# Reading a minibinder's interface with cysteine dioxygenase

The starting design is an 86-residue minibinder that lays helices and a C-terminal tail against cysteine dioxygenase from Streptomyces.

Target: MNSNSDLQIAGDILEVQHLLRPARQHPSTVAEFVGLARSIAADRPQWAPLVQYDATTRWYHRLLTGPGYEVWLLSWVPGQSSGLHDHGLSSGVLTVLEGELTERTERGMRSLDSGAQRVFAPGYVHEVVNDSLEPAVSLHIYYPGLTEMPMHAAQCASETADAVRA

Starting design: QKLTKEEVREVLRRIAREHPEDIKDPRFSLAVVRTLVALAEEPGALYELALEVFTPEQMRYFLAALKEFFKENPELSINGPAAGLG

Backbone model:
Amino acid sequence: MNSNSDLQIAGDILEVQHLLRPARQHPSTVAEFVGLARSIAADRPQWAPLVQYDATTRWYHRLLTGPGYEVWLLSWVPGQSSGLHDHGLSSGVLTVLEGELTERTERGMRSLDSGAQRVFAPGYVHEVVNDSLEPAVSLHIYYPGLTEMPMHAAQCASETADAVRA
Amino acid sequence: QKLTKEEVREVLRRIAREHPEDIKDPRFSLAVVRTLVALAEEPGALYELALEVFTPEQMRYFLAALKEFFKENPELSINGPAAGLG
């Protein structure tokens, strides 16, 4: 009958070991991947000198890899598109670094201006296109990384694209 | 017979200097894009070569032609080496 002794801090010993856990050495949560993308976006010297544009296929460059994730840099001349695809079992963070892109799904489309971010759950189907008259650059974080998942999005996306266009 | 990057640059340079009004015609600029993509050894370099040669105004017409070119040839960006990225 002593439960209304209000400040019984020592009733059970607090497990303080979880309060003393070492800081994680790498990003592992959605918020941490979003933060990583914003940190890279703000650090133009890390990515801007690498950017090239290809007038035929989309230019891409794997900027870095870490435990359980990959970071990719893409450029898009006007009219270039990813086609309809997903990323299989990987989640993604897309950040527009320069220019603008358009995201299209079965339900509609969304304009992505410079600085915009999108987070994608596994299996999310979309198309990204540069429907503007200016080149665009985007940063993509995949977790797990696409080259670490053998059943990656490229094969699934081509099958889905045919179904949607029908 | 494929054109080298320097030959492509020279074609673009001649268009820019000797036919500056023609590049403003969407049919002409689209034909330029189609031709140079088909004939170049390195068609991917076409964007950077055009940027070196065209004035900002000419470049705007060229970019509009690129956009139209991808409407005609979407597979070049969809199914290329970057498939699955985006």
């Amino acid at each position: 009958m002593n439960s209304n002794s209000d400040l019984q801090i020592a009733g059970d010993i607090l497990e303080v070991q979880h309060l003393l856990r070492p800081a994680r050495q790498h990003p592992s949560t959605v918020a941490e991947f979003v933060g990583l993308a914003r940190s890279i976006a703000a650090d133009r010297p890390q990515w801007a000198p690498l950017v090239q544009y290809d007038a035929t296929t989309r230019w891409y460059h794997r900027l870095l890899t870490g435990p359980g994730y990959e970071v990719w840099l893409l450029s898009w001349v006007p009219g270039q598109s990813s086609g309809l695809h997903d990323h299989g079992l990987s989640s993604g963070v897309l950040t527009v670094l320069e220019g603008e892109l358009t995201e299209r799904t079965e339900r509609g489309m969304r304009s992505l201006d410079s600085g915009a971010q999108r987070v994608f759950a596994p299996g999310y189907v979309h198309e990204v296109v540069n429907d503007s008259l200016e080149p665009a650059v985007s940063l993509h974080i995949y977790y797990p990384g696409l080259t670490e998942m053998p059943m990656h999005a490229a094969q699934c996306a081509s099958e889905t694209a045919d179904a949607v266009r029908a | 017979q494929k054109l080298t990057k320097e030959e492509v640059r020279e074609v673009l340079r001649r268009i820019a200097r000797e036919h500056p009004e023609d590049i403003k015609d969407p049919r002409f600029s689209l034909a330029v894009v189609r031709t140079l993509v088909a004939l170049a050894e390195e068609p991917g370099a076409l964007y950077e070569l055009a940027l070196e040669v065209f004035t900002p105004e000419q470049m705007r017409y060229f970019l509009a032609a690129l956009k139209e070119f991808f409407k005609e040839n979407p597979e070049l960006s969809i199914n290329g080496p970057a498939a699955g990225l985006g």

On the binder's third helix, Y47 rests against target Y53, V77 and P135. On the fourth, L63, K67 and F70 cover the target's loop from P78 to Q80. The fifth helix runs along target S81 to G83, and the tail sets L85 among target Y60, W72, L74 and Y142. All structures and outcomes here are computed, and none has been checked by experiment.

## Y47→Q/K67→E

What happens when the binder trades a ring for an amide and reverses a charge?

Prediction: The pair is strongly damaging, and the starting design remains the current lead. Binder Y47 supplies nonpolar packing, while K67 forms a salt bridge with target D131, which glutamate would plausibly repel. The candidate cannot be placed reliably, so its contacts are unknown, and neither swap can be blamed alone.

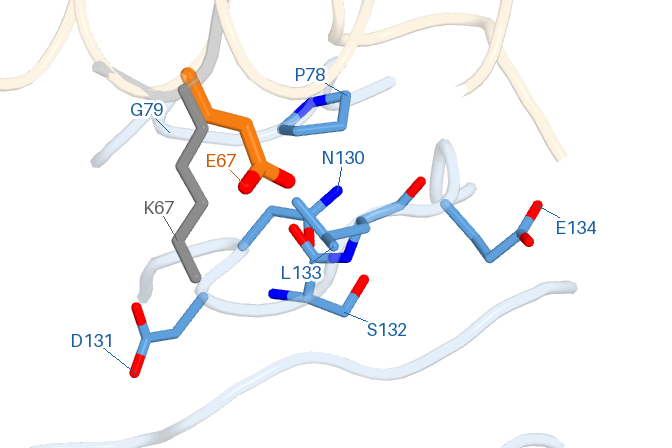
K67→E overlaid on the earlier pose near target P78, D131 and L133, with the old side chain gray, the new one orange and target residues blue. Throughout, dashed lines are the polar contacts of just the one model drawn; the description keeps to bonds found in a majority of the models.

## E48→Q

Does removing a charge at the edge of the interface matter?

Prediction: The swap is advantageous and is carried forward. Binder E48 only grazes target Q52 and Y53, and Q48 holds no lasting contact. Elsewhere, binder G84 gains a backbone hydrogen bond to target H87, while binder I78 leaves target S81. The local contacts do not explain the gain.

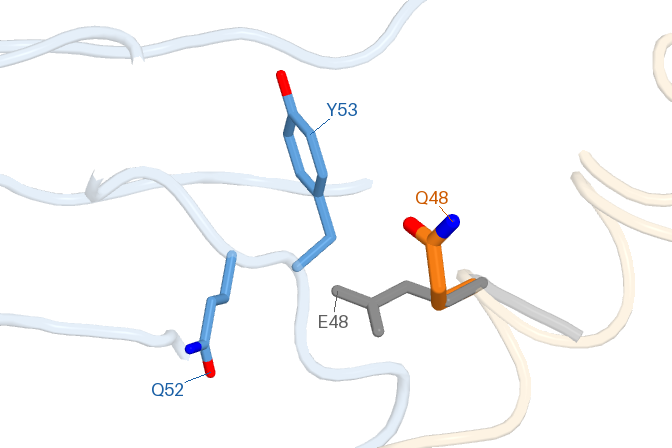
E48→Q beside target Q52 and Y53.

## K67→Y/I78→E

What if one position gives up a charge and another acquires one?

Prediction: This candidate is advantageous and becomes the current lead. Binder Y67 keeps lysine's packing partners and hydrogen-bonds to target D131. Binder K71 takes over the salt bridge to that aspartate, though near the target's positive R104. Binder E78 adds a hydrogen bond to target S81 but approaches the target's negative E127. Either swap, or both, could supply the benefit.

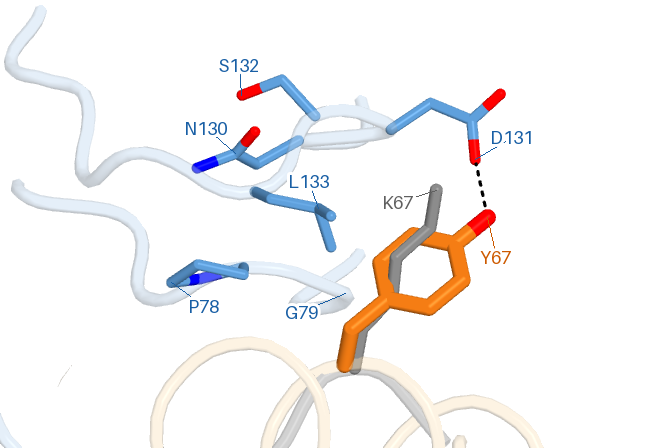
K67→Y among target P78, G79, D131 and L133.

## E78→Q

How does an amide compare with the acid at binder position 78?

Prediction: It is tolerated, with no real change, and E78 stays. Glutamine keeps the hydrogen bond to target S81 and removes the like charge near target E127. Charge therefore seems to matter little here.

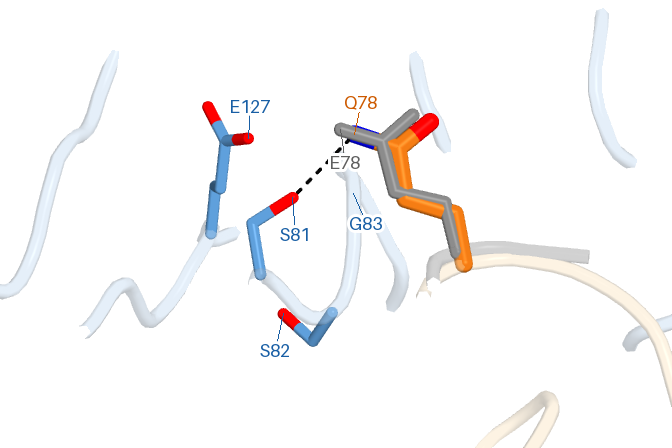
E78→Q beside target S81, S82, G83 and E127.

## G86→H

Can the binder's terminal residue take a side chain?

Prediction: Histidine is severely damaging and is not kept. The G86 backbone hydrogen-bonds to target H126 and Y142, whereas H86 finds no stable partner. Binder E78 also loses its bond to target S81. Glycine's small size probably lets the chain end settle where a ring cannot.

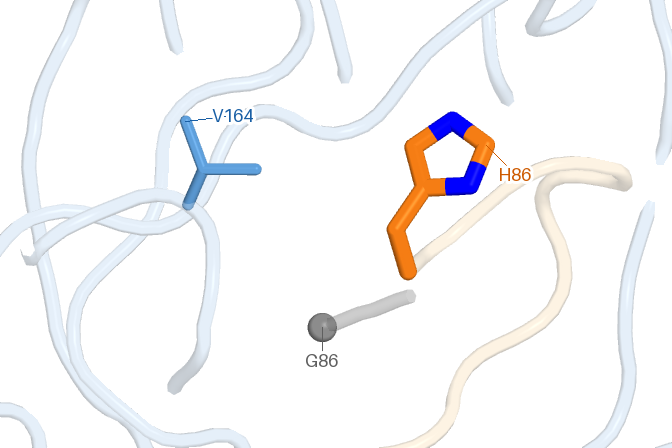
G86→H with target V164, the old binder overlaid on the new pose.

## A64→E

What does a longer, acidic side chain do on the fourth helix?

Prediction: The effect is damaging, so A64 remains. Alanine just brushes target L133; glutamate packs against it, while binder L66 loses contact with target V77. A charge beside leucine may cost more than the added packing returns.

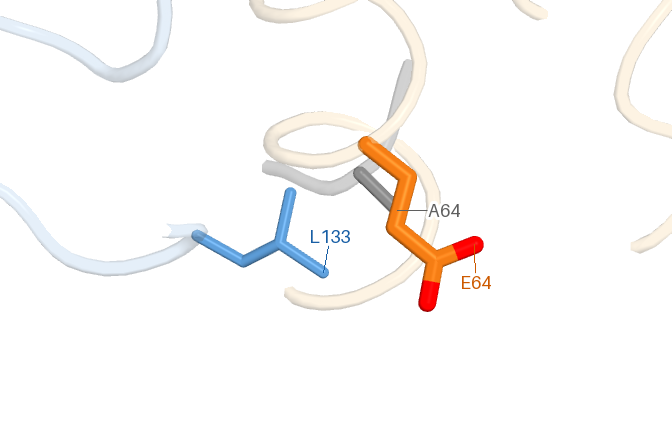
A64→E next to target L133.

## L63→Y/G84→H

How do two new rings fare, one on a helix and one in the tail?

Prediction: Together they are strongly damaging, and both are dropped. Binder Y63 keeps leucine's contact with target P78 and adds target L133 and P135. Binder H84, however, exchanges glycine's backbone bond to target H87 for glancing contacts, and the tail loses some packing against target R58 and Y60. The disturbed tail is a plausible cause, though neither swap is tested alone.

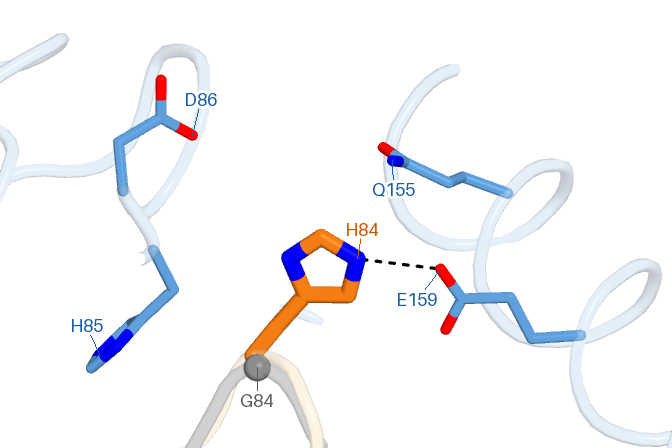
G84→H near target H85, D86, Q155 and E159.

## A82→K/G86→Y

What follows when two small tail residues grow at once?

Prediction: The result is highly damaging, leaving the current lead unchanged. Binder A82 and G86 make backbone bonds, the first to target R58 and the second to target H126 and Y142. In the candidate these vanish and the binder shifts, with K82 against target M149 and Y86 skimming target L146 and T147. The enlarged tail apparently no longer fits its site.

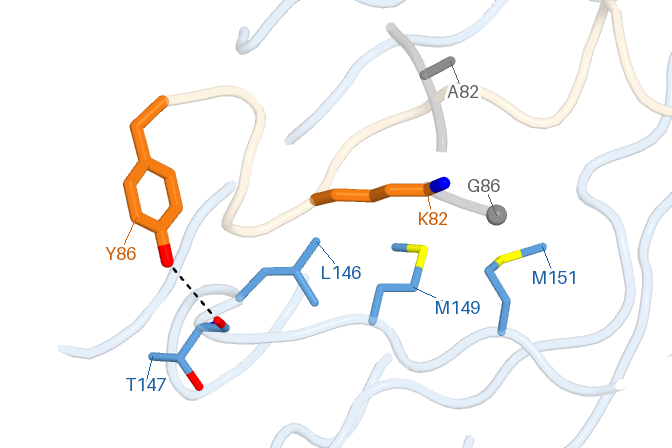
A82→K/G86→Y near target L146, T147, M149 and M151, the old binder overlaid on the new pose.

## F70→Y/E78→S

What do two added hydroxyl groups bring?

Prediction: They are strongly damaging, and neither is retained. Binder Y70 hydrogen-bonds to target A55, T56 and Q80 but lacks phenylalanine's packing against target A55 and V77. Binder S78 holds target S81 only backbone to backbone, without glutamate's packing along that loop. The new bonds may fail to repay the lost packing, but each swap's share is unknown.

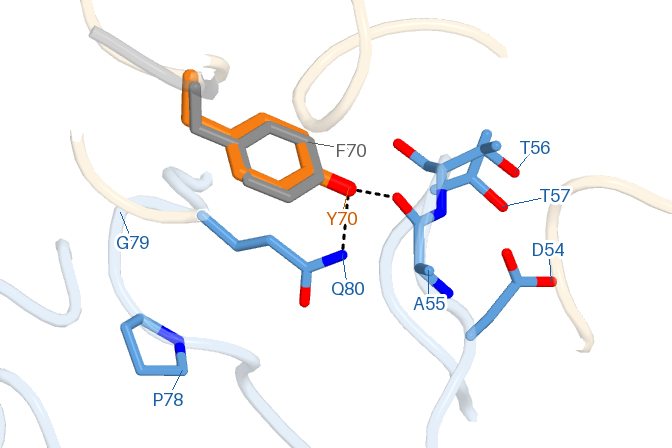
F70→Y among target A55, T56, G79 and Q80.

## A83→L

Is a larger hydrophobic residue useful midway along the tail?

Prediction: Leucine is damaging, so alanine stays. Binder A83 lightly touches target R58, while L83 packs against target L146. Meanwhile binder F70 loses target V77, and binder E78 loses its bond to target S81. Reaching the new contact may pull others out of place.

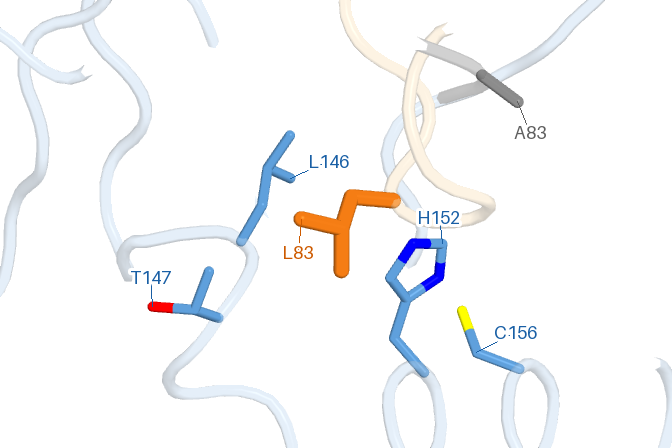
A83→L near target L146, T147, H152 and C156, the old binder overlaid on the new pose.

## Y47→F/L85→F

Can phenylalanine stand in at two packing positions?

Prediction: This pair is severely damaging and is set aside. In the current lead, binder Y47 lies against target Y53 and V77, and L85 fills a largely aromatic target pocket. No dependable placement emerges for the candidate. Crowding in that pocket is one possibility, but the missing tyrosine hydroxyl could also matter.

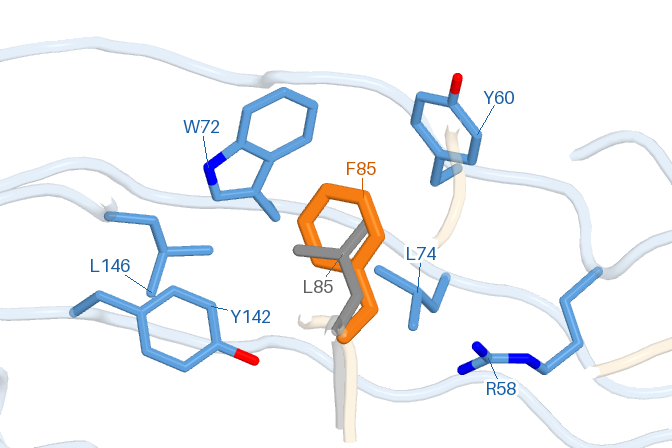
L85→F among target Y60, W72, L74 and Y142.

## G84→W

What does tryptophan do in place of a tail glycine?

Prediction: It is damaging, and G84 is retained. Binder W84 preserves the backbone bond to target H87 and adds packing with target L146 and Q155. Yet binder S77 and A82 both stop packing against target R58, suggesting that the bulk unsettles its neighbors.

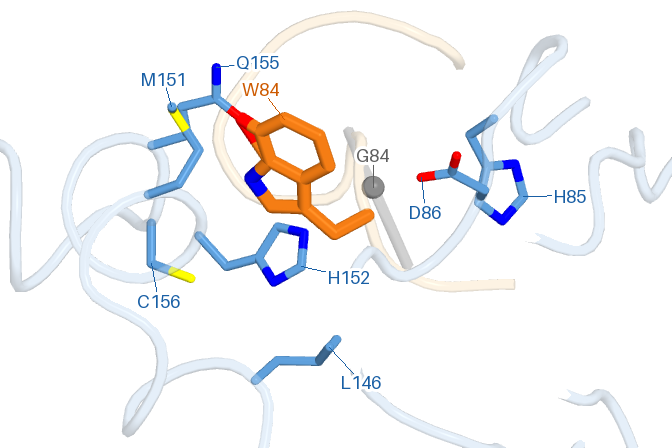
G84→W near target H85, D86, L146 and Q155.

## G80→F

How does the binder respond to a ring near the base of its tail?

Prediction: The swap is highly damaging and is not carried on. Binder G80 hardly meets target T57, and F80 only grazes target R58. The binder moves, and its E78 lets go of target S81. Glycine may permit a backbone turn that steers the tail.

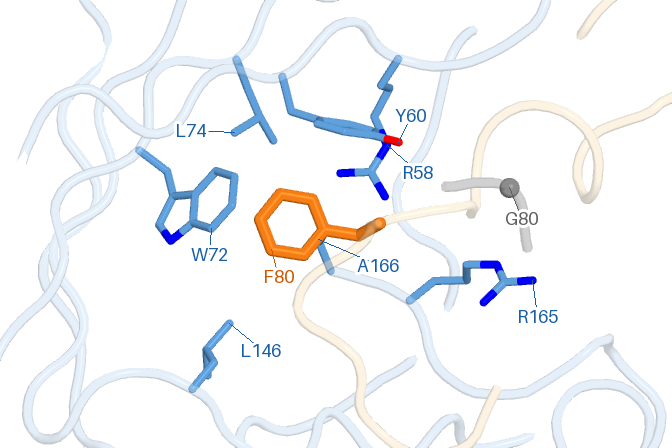
G80→F with target R58, Y60, W72 and L74, the old binder overlaid on the new pose.

## L63→N

What if a helix leucine becomes a small amide?

Prediction: Asparagine is advantageous and joins the current lead. It keeps leucine's packing against target P78 and adds a hydrogen bond to the backbone of target L133, a likely source of the gain. Binder L51 also picks up target Y53, although binder G84 loses its bond to target H87.

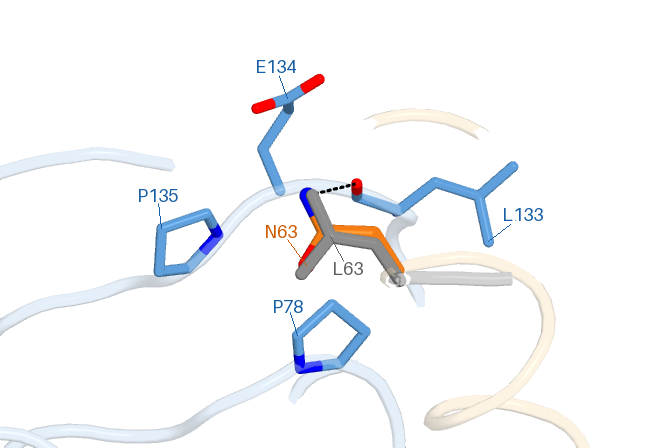
L63→N beside target P78, L133, E134 and P135.

## L51→V

Does side-chain length matter at binder position 51?

Prediction: Valine is tolerated, making little difference, and L51 stays. The shorter side chain no longer rests steadily against target Y53, so that contact appears to contribute little.

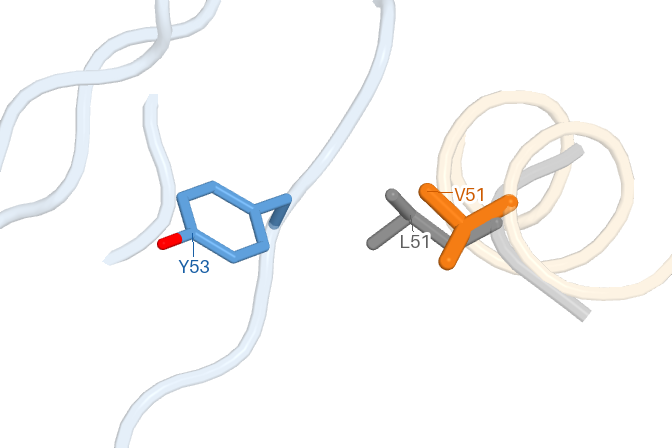
L51→V beside target Y53.

## E48→Q/L63→N/K67→Y/I78→E

The best design overall carries these four swaps. It is predicted to be far better than the start, with a confidently modelled interface.

Final design: QKLTKEEVREVLRRIAREHPEDIKDPRFSLAVVRTLVALAEEPGALYQLALEVFTPEQMRYFNAALYEFFKENPELSENGPAAGLG

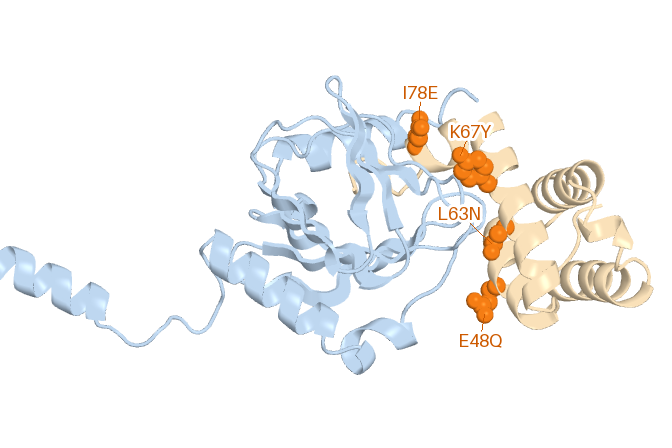
The final complex, with the target pale blue, the binder pale orange and side chains that differ from the start as orange spheres.

What does this target want from a binder? The predictions favor keeping aromatic packing at binder Y47 and F70, and leucine at 85 in the pocket of target Y60, W72, L74 and Y142, although these positions are only changed in paired swaps.

Around that core they favor polar groups: a neutral amide at binder position 48, asparagine at 63 reaching the backbone of target L133, and glutamate or glutamine at 78 bonding to target S81, together with tyrosine at 67 facing target D131. They disfavor glutamate at binder position 64, and possibly at 67.

Most consistently, the predictions favor small tail residues at binder G80, A82, A83, G84 and G86, leaving the backbone free to bond to target R58, H126 and Y142. Every candidate that adds bulk there is predicted to be damaging, even when it makes new contacts.